Side-chain recognition between an antibody Fv and a DUF1364 protein

The target was a DUF1364 domain-containing protein from Pseudomonadota. Its site combined loops and helices bearing acidic, basic and hydrophobic side chains.

Target sequence: MAKIVCKKARNSARGEDCTFNILEVCNFNSETTVLCHLPDGAKGMGMKSCDLTSAAYGCSSCHDVVDGRVYDDKYQEHSEWYMRRAQTRTLRRMIVIGVVKFG

Starting Fv: VH: QVQLVQSGAEVKKPGASVKVSCKASGYTYTLRSANWMRQAPGQGLEWMGWINAHGGTTTYADKFQGRVTFTLDTSISTAYMELSRLRSDDTAVYYCARGSDNDNYYLLYWGQGTLVTVSS VL: DVVMTQSPLSLPVTLGQPASISCRSSQSLLSTNGDNRLHWYLQKPGQSPQLLIYLASNRESGVPDRFSGSGSGTDFTLKISRVEAEDVGVYYCMQQLGRYITFGQGTKLEIK

Structure prediction before any mutation:
């Protein structure tokens, strides 16, 4: 399956709301938002950047936890839920702002 | 259930500092963030700022920037608020609060409040 | 700063009658995630504030169903369908759109 890469979405992440909102981790600072890759996505498919279908807008604090640089026990317990929520929210937002279009 | 227990009432003179503690207990989760509010006698709630243990992120309300310091000792689940250069209009009940175990958009658990009286 | 404006500031109500409190923000509280970042608290006399409504319309666990919240964007309303004696206190709206929190001035509900 071809990797879906969106440079436009990655470049416009700053200013967007964090979509993870990890409990007691999220800093709510949209100035720090980046397009975070999600574990178990297109990783290891020989591509240099994450697949858009495995990505989410995350603030710097949530990004650190999702990437495993900072440990958080509540995130580890509920990581699939946080990632699924973030992925869904990010896709909906990308459609609204025209980064992703159908048809 | 999370319970937030604050330190006792304090009487201070103008120019002094006060440090209020807020300890989480009752459940096994570590306190990792705290919001601080105050309420002057007969007045409304005023947000002072927030500390988050992840990355040491603090946000202070502009009015308190430079006079207030938040710290958080996760090993004993205790947050601290220190307000310096006290004035008589700093007389208020000071509250700590945090969000739920599932959401941190709103303040679910509140401490009992700490009366700080500043008088000459 | 996001300014939160409540009305009325004083609300005398007859027991059993409905009550309504308005909260207006200086900017939209609808986040890009689709949540209205507006919450309602009650501070009963001598007590700490307690959460009533989160994200504009969701009742916190244990809050009676006579309390309801509505609104979106900049205009929000808290309604009490039938006021009871235990509802006396000061009601606050609160916004948390970003990293800063702002409270409304408070609405003191009294039984007349």
């Amino acid at each position: 399956m071809a990797k879906i890469v969106c440079k436009k979405a990655r470049n416009s992440a700053r200013g967007e709301d964090c979509t993870f909102n990890i409990l007691e981790v999220c800093n709510f600072n949209s100035e720090t938002t980046v397009l975070c890759h999600l574990p178990d996505g297109a990783k290891g498919m020989g591509m240099k950047s994450c697949d858009l279908t495995s990505a989410a807008y995350g603030c710097s604090s949530c990004h650190d936890v999702v990437d495993g640089r900072v440990y958080d026990d509540k995130y580890q317990e509920h990581s699939e839920w946080y990632m699924r929520r973030a992925q869904t929210r990010t896709l909906r937002r990308m459609i609204v702002i025209g980064v992703v279009k159908f048809g | 259930q999370v319970q937030l227990v604050q330190s006792g009432a304090e009487v201070k003179k103008p120019g002094a500092s006060v440090k209020v503690s807020c300890k989480a207990s009752g459940y096994t989760y570590t306190l990792r963030s705290a919001n601080w509010m105050r309420q002057a006698p007969g007045q409304g709630l005023e947000w002072m700022g927030w500390i988050n243990a992840h990355g040491g992120t603090t946000t202070y309300a502009d009015k308190f920037q430079g006079r207030v310091t938040f710290t958080l000792d996760t090993s004993i689940s205790t947050a601290y608020m220190e307000l310096s250069r006290l004035r008589s209009d700093d007389t208020a009940v000071y509250y700590c609060a945090r969000g739920s175990d599932n959401d941190n958009y709103y303040l679910l658990y509140w401490g009992q409040g700490t009366l700080v009286t500043v008088s000459s | 700063d996001v300014v939160m404006t409540q009305s009325p500031l004083s609300l005398p109500v007859t027991l059993g009658q409905p009550a309504s409190i308005s909260c207006r923000s200086s900017q939209s509280l609808l986040s890009t995630n689709g949540d209205n970042r507006l919450h309602w608290y009650l501070q009963k006399p001598g007590q700490s504030p307690q959460l009533l409504i989160y994200l504009a319309s969701n009742r916190e666990s244990g809050v009676p169903d006579r309390f309801s919240g509505s609104g979106s964007g900049t205009d929000f309303t808290l309604k009490i369908s039938r006021v009871e004696a235990e509802d006396v206190g000061v009601y606050y709206c609160m916004q948390q759109l970003g990293r800063y929190i702002t409270f409304g001035q408070g609405t003191k509900l009294e039984i007349k």

All structures and binding effects here were model predictions, and experiments might show otherwise. Residues are numbered sequentially along each chain. Each trial was compared with its parent, the best design up to that point.

Trial 1 paired heavy-chain Y29D with light-chain R99L and was disfavored by the calculation. The arginine had rested against target F28 and N29, while the tyrosine had no stable partner. The variant could not be placed reliably on the target, leaving the cause unclear.

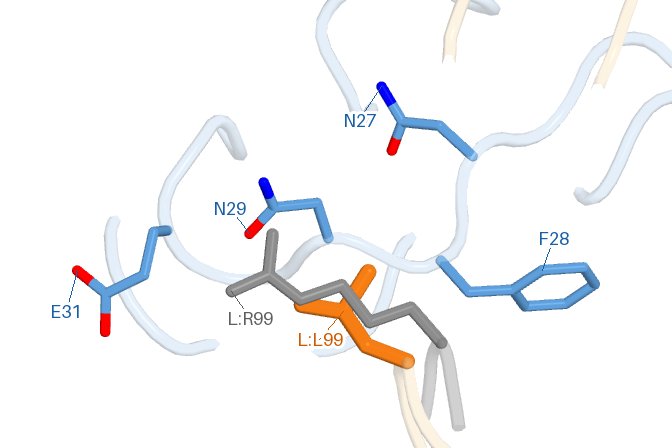
Light-chain R99L near target N27, F28 and N29, with the old side chain gray, the new one orange and target residues blue. Throughout, dashed lines are the polar contacts of just the one model drawn; the description keeps to bonds found in a majority of the models.

In trial 2, heavy-chain R32K and N52L were expected to help, and the variant became the parent. The lysine kept the salt bridges to target D72 and D73 and added a backbone hydrogen bond to E24. The leucine exchanged hydrogen bonds to the backbone of target V25 and C26 for broader packing across E24, V25 and N27. Heavy-chain Y29 also engaged target D73 and E77. The loops may have seated better, though neither substitution was tested alone.

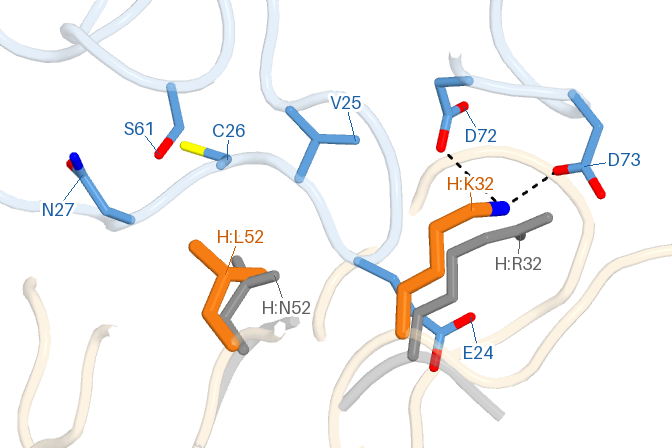
Heavy-chain N52L and R32K with target E24, V25, N27, D72 and D73.

Heavy-chain Y29W and N102E, in trial 3, made little predicted difference. The tryptophan gave up tyrosine's packing on target D73 and K74 and its hydrogen bond to E77, while the glutamate only grazed target L23. The contacts did not explain why these losses were tolerated.

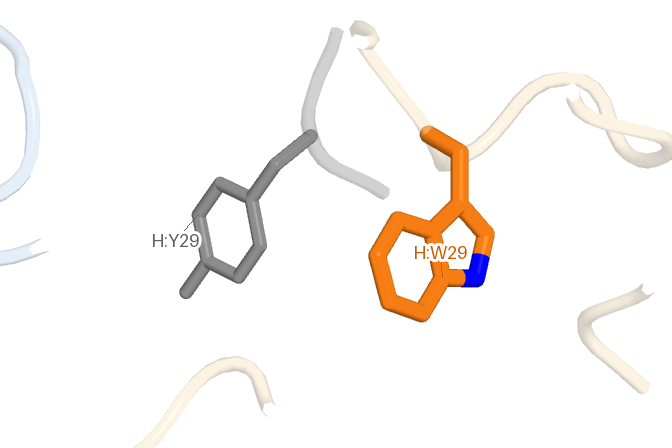
Heavy-chain Y29W, with the old binder superimposed on the new pose and no target residue close enough to draw.

Trial 4 combined heavy-chain S100L and N102E, which were expected to hurt. Neither position had much target contact before or after, but heavy-chain Y29 lost its partners, suggesting an indirect shift of the loops.

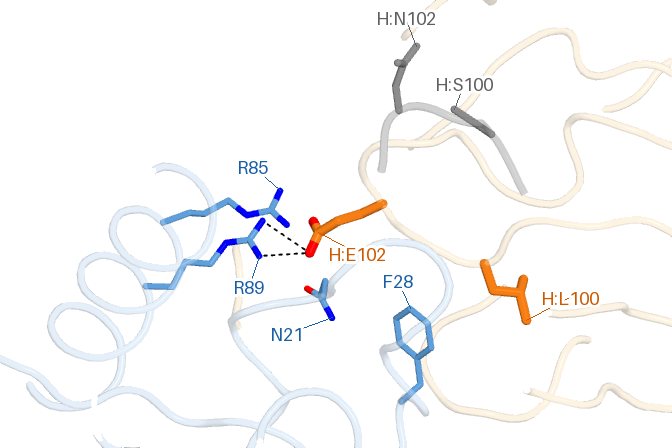
Heavy-chain N102E and S100L with target N21, F28, R85 and R89, the old binder superimposed on the new pose.

With heavy-chain D103T and light-chain G98D, trial 5 came out about level. The threonine lost a salt bridge to target R85 and packing on W81, while the new aspartate hydrogen-bonded to target S30. Gains and losses may have cancelled.

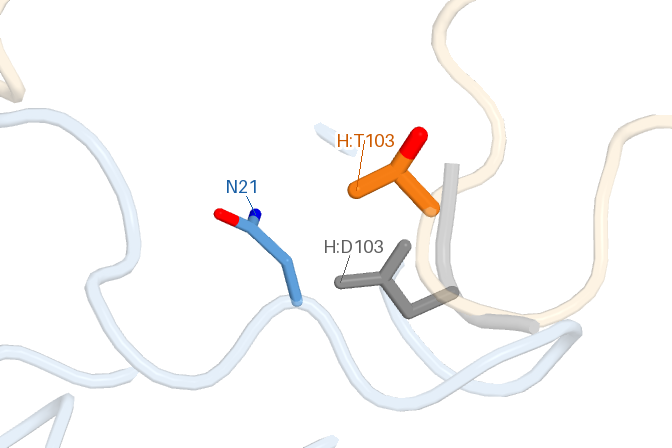
Heavy-chain D103T beside target N21, the old binder superimposed on the new pose.

Trial 6 introduced heavy-chain K32R and L52N with light-chain S31G, and the calculation strongly disfavored it. No dependable binding arrangement emerged. The heavy-chain substitutions undid trial 2, and the glycine, replacing a serine that had brushed target D17, may have loosened its loop.

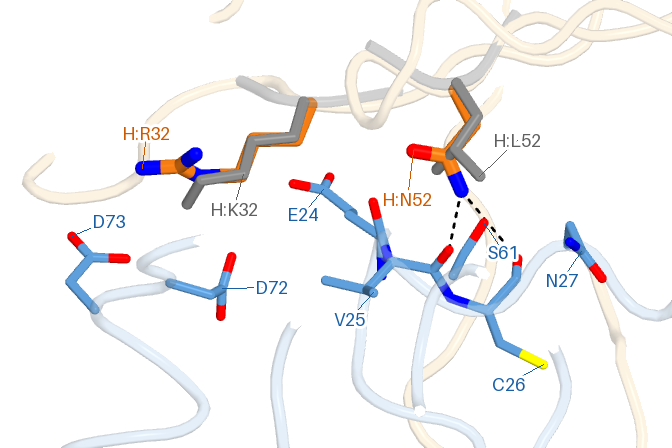
Heavy-chain K32R and L52N with target E24, V25, N27, D72 and D73.

In trial 7, heavy-chain R98S and D103E with light-chain N33Y were predicted to be roughly neutral. The heavy-chain positions surrendered salt bridges to target E24 and R85. The tyrosine spread across target D17, T19 and R89, which perhaps compensated.

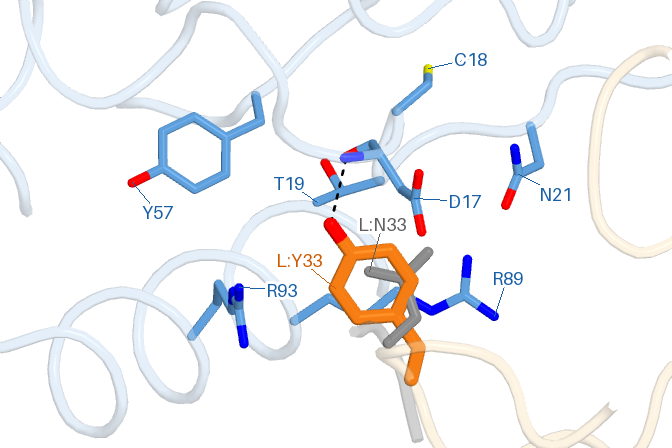
Light-chain N33Y among target D17, C18, T19 and R89.

Heavy-chain D103R with light-chain R37Q and G98L, in trial 8, was expected to hurt. The aspartate's salt bridge to target R85 and packing on W81 disappeared, and an arginine now approached an arginine. Repulsion was plausible, since variants carrying threonine or glutamate there had held level. The light-chain positions had little contact but could also have contributed.

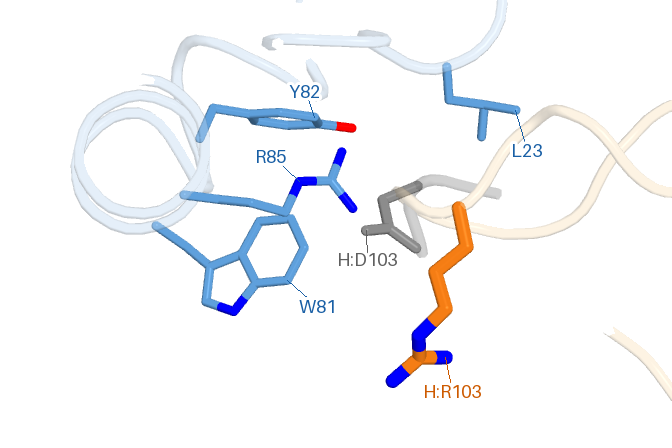
Heavy-chain D103R with target L23, W81, Y82 and R85.

Trial 9, comprising heavy-chain H54T and S100W with light-chain D35Y, left the prediction essentially unchanged. The histidine's contacts with target S61, D64 and V70 gave way to threonine packing on V25. The tyrosine held target R89 by a hydrogen bond in place of a salt bridge, and the tryptophan stayed peripheral.

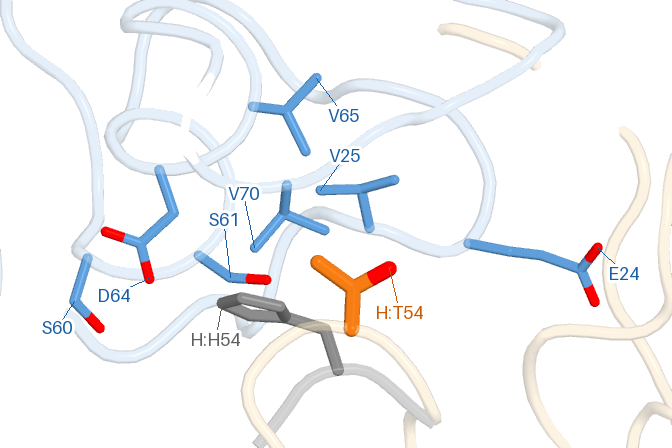
Heavy-chain H54T with target V25, S61, D64 and V70.

Trial 10 brought heavy-chain S33H and light-chain R37H, a pair disfavored by the calculation. The heavy-chain histidine kept a side-chain hydrogen bond to target E24 but lost the backbone one, possibly fitting less easily than serine. The light-chain histidine lost arginine's glancing contacts with target D17, N21 and F28.

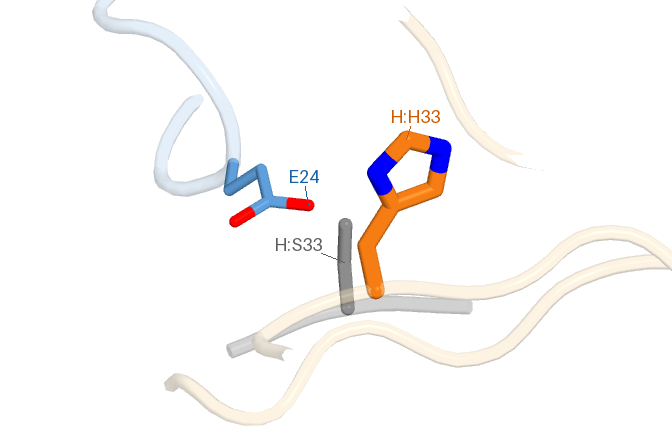
Heavy-chain S33H beside target E24.

In trial 11, heavy-chain N102D and light-chain Q96N were expected neither to help nor to hurt. The aspartate remained at the fringe of target L23 and K74. The shorter light-chain amide no longer reached target F28, apparently at little cost.

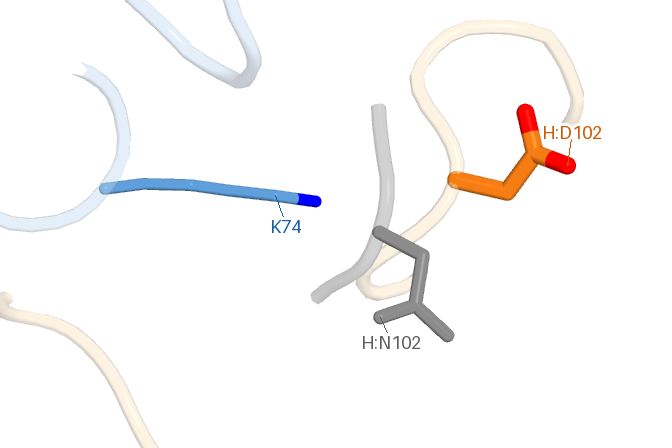
Heavy-chain N102D beside target K74.

Trial 12 combined heavy-chain L52I and G99W with light-chain N33Q; it was strongly favored by the calculation and became the parent. The direct contacts explained little. The isoleucine retained only target N27, the tryptophan skimmed L23 and E24, and the glutamine kept packing on R89 but lost a hydrogen bond to the C18 backbone. Elsewhere, heavy-chain T30 gained a hydrogen bond to target D73, and heavy-chain D103 switched its salt bridge from target R85 to K74 and hydrogen-bonded to Y82. Bulk in place of a flexible glycine may have reshaped that loop, but the three substitutions were never separated.

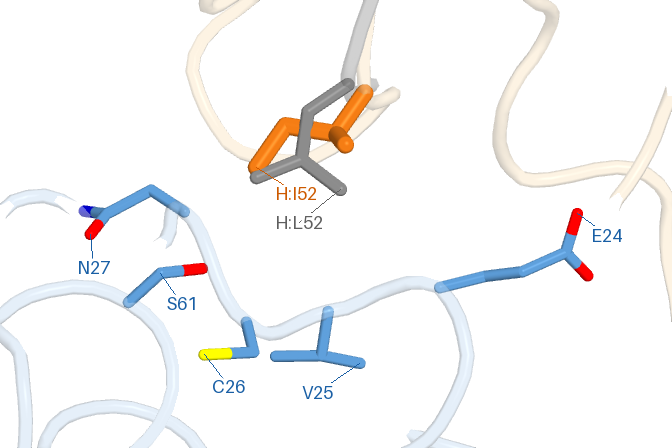
Heavy-chain L52I with target E24, V25, C26 and N27.

Heavy-chain K32R with light-chain Q96R and R99M, in trial 13, was calculated to be about equal to this new parent. The heavy-chain arginine formed salt bridges with target E24 and D72 instead of D72 and D73. Both light-chain replacements still lay against target F28, suggesting that packing mattered more than charge there.

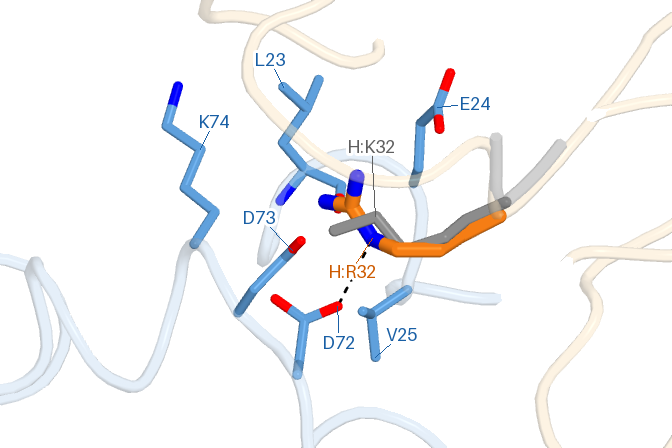
Heavy-chain K32R with target L23, E24, D72 and D73.

In trial 14, heavy-chain K32E with light-chain T32D and Q33W was expected to hurt substantially. The glutamate faced target D72 and D73 with like charge, and the aspartate traded a hydrogen bond to target D17 for a similar conflict with E16 and D17. Repulsion probably outweighed their new salt bridges to target K74 and R93 and the tryptophan's added packing on T19.

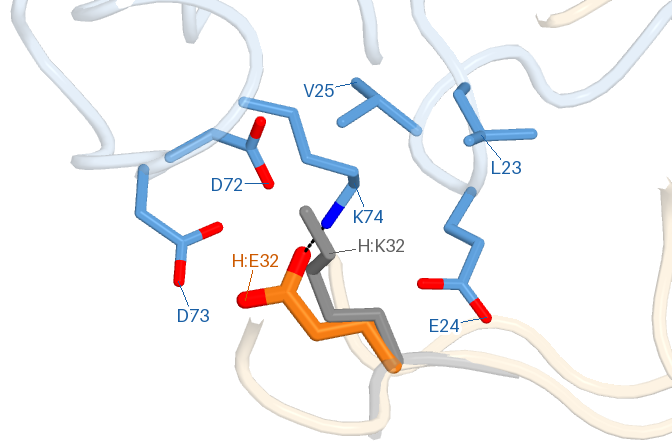
Heavy-chain K32E with target E24, D72, D73 and K74.

Trial 15 carried heavy-chain S33N, R98Y and D103Y and was heavily disfavored by the calculation. The asparagine preserved serine's contacts with target E24, but the salt bridges from heavy-chain R98 to target E24 and from heavy-chain D103 to target K74 both vanished. Aromatic packing against target H78, W81 and Y82 seemingly could not make up the loss.

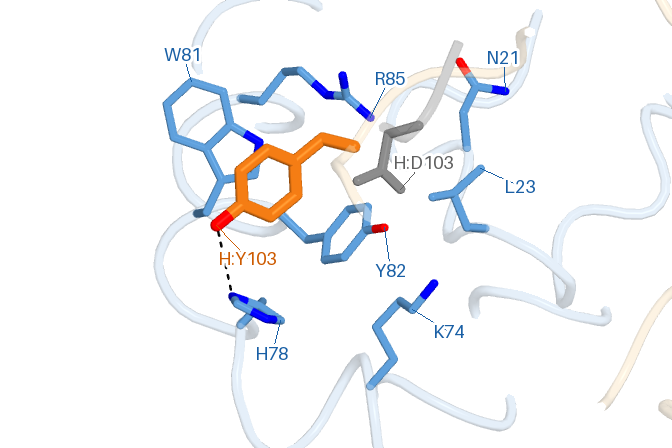
Heavy-chain D103Y with target K74, H78, W81 and Y82.

Heavy-chain K32Y and W50V with light-chain G98I, in trial 16, were expected to hurt. The tyrosine stayed against target E24 but lacked the charge to pair with D72 and D73. The small valine lost tryptophan's packing on target N27 and F28, and the isoleucine added little. Either loss could have accounted for the result.

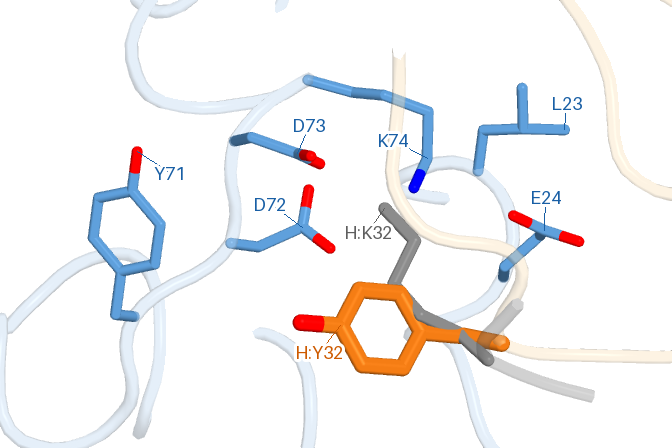
Heavy-chain K32Y with target E24, D72 and D73.

The best design overall came from trial 12 and was strongly favored over the start, with a confidently predicted interface. It differed from the start by heavy-chain R32K, N52I and G99W and light-chain N33Q.

Final Fv: VH: QVQLVQSGAEVKKPGASVKVSCKASGYTYTLKSANWMRQAPGQGLEWMGWIIAHGGTTTYADKFQGRVTFTLDTSISTAYMELSRLRSDDTAVYYCARWSDNDNYYLLYWGQGTLVTVSS VL: DVVMTQSPLSLPVTLGQPASISCRSSQSLLSTQGDNRLHWYLQKPGQSPQLLIYLASNRESGVPDRFSGSGSGTDFTLKISRVEAEDVGVYYCMQQLGRYITFGQGTKLEIK

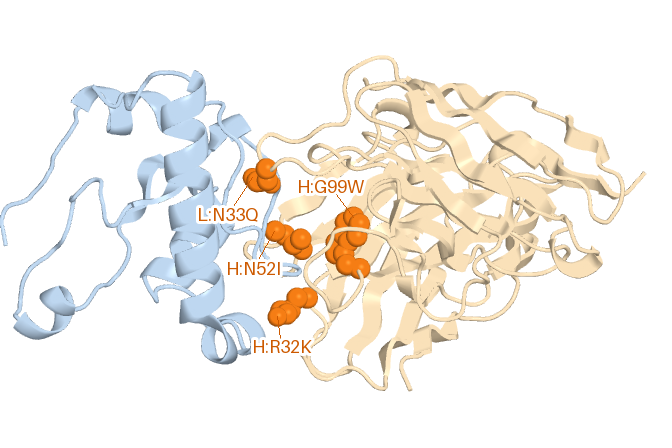
The whole final complex, with the target pale blue, the binder pale orange and side chains that differ from the start as orange spheres.

The predictions favored a binder that matched the site's charges, although the grouped substitutions left each individual preference an inference. Target D72 and D73 were suited by lysine or arginine at heavy-chain 32, and target E24 by a small hydrogen-bonding serine at heavy-chain 33 and arginine at heavy-chain 98, whose loss was tolerated in one combination. Aspartate at heavy-chain 103 complemented target K74 or R85, and neutral threonine at light-chain 32 suited target D17.

Around target N27, F28 and N29, the predictions favored packing from tryptophan at heavy-chain 50, a branched hydrophobic residue at heavy-chain 52, and a long side chain such as arginine or methionine at light-chain 99. Heavy-chain I52 and W99 and light-chain Q33 were favored as a set. The changes to avoid, as computed, were acids facing the target's acidic patches, arginine at heavy-chain 103, and combinations that stripped away salt bridges or the aromatic cover over target F28 without compensating contacts.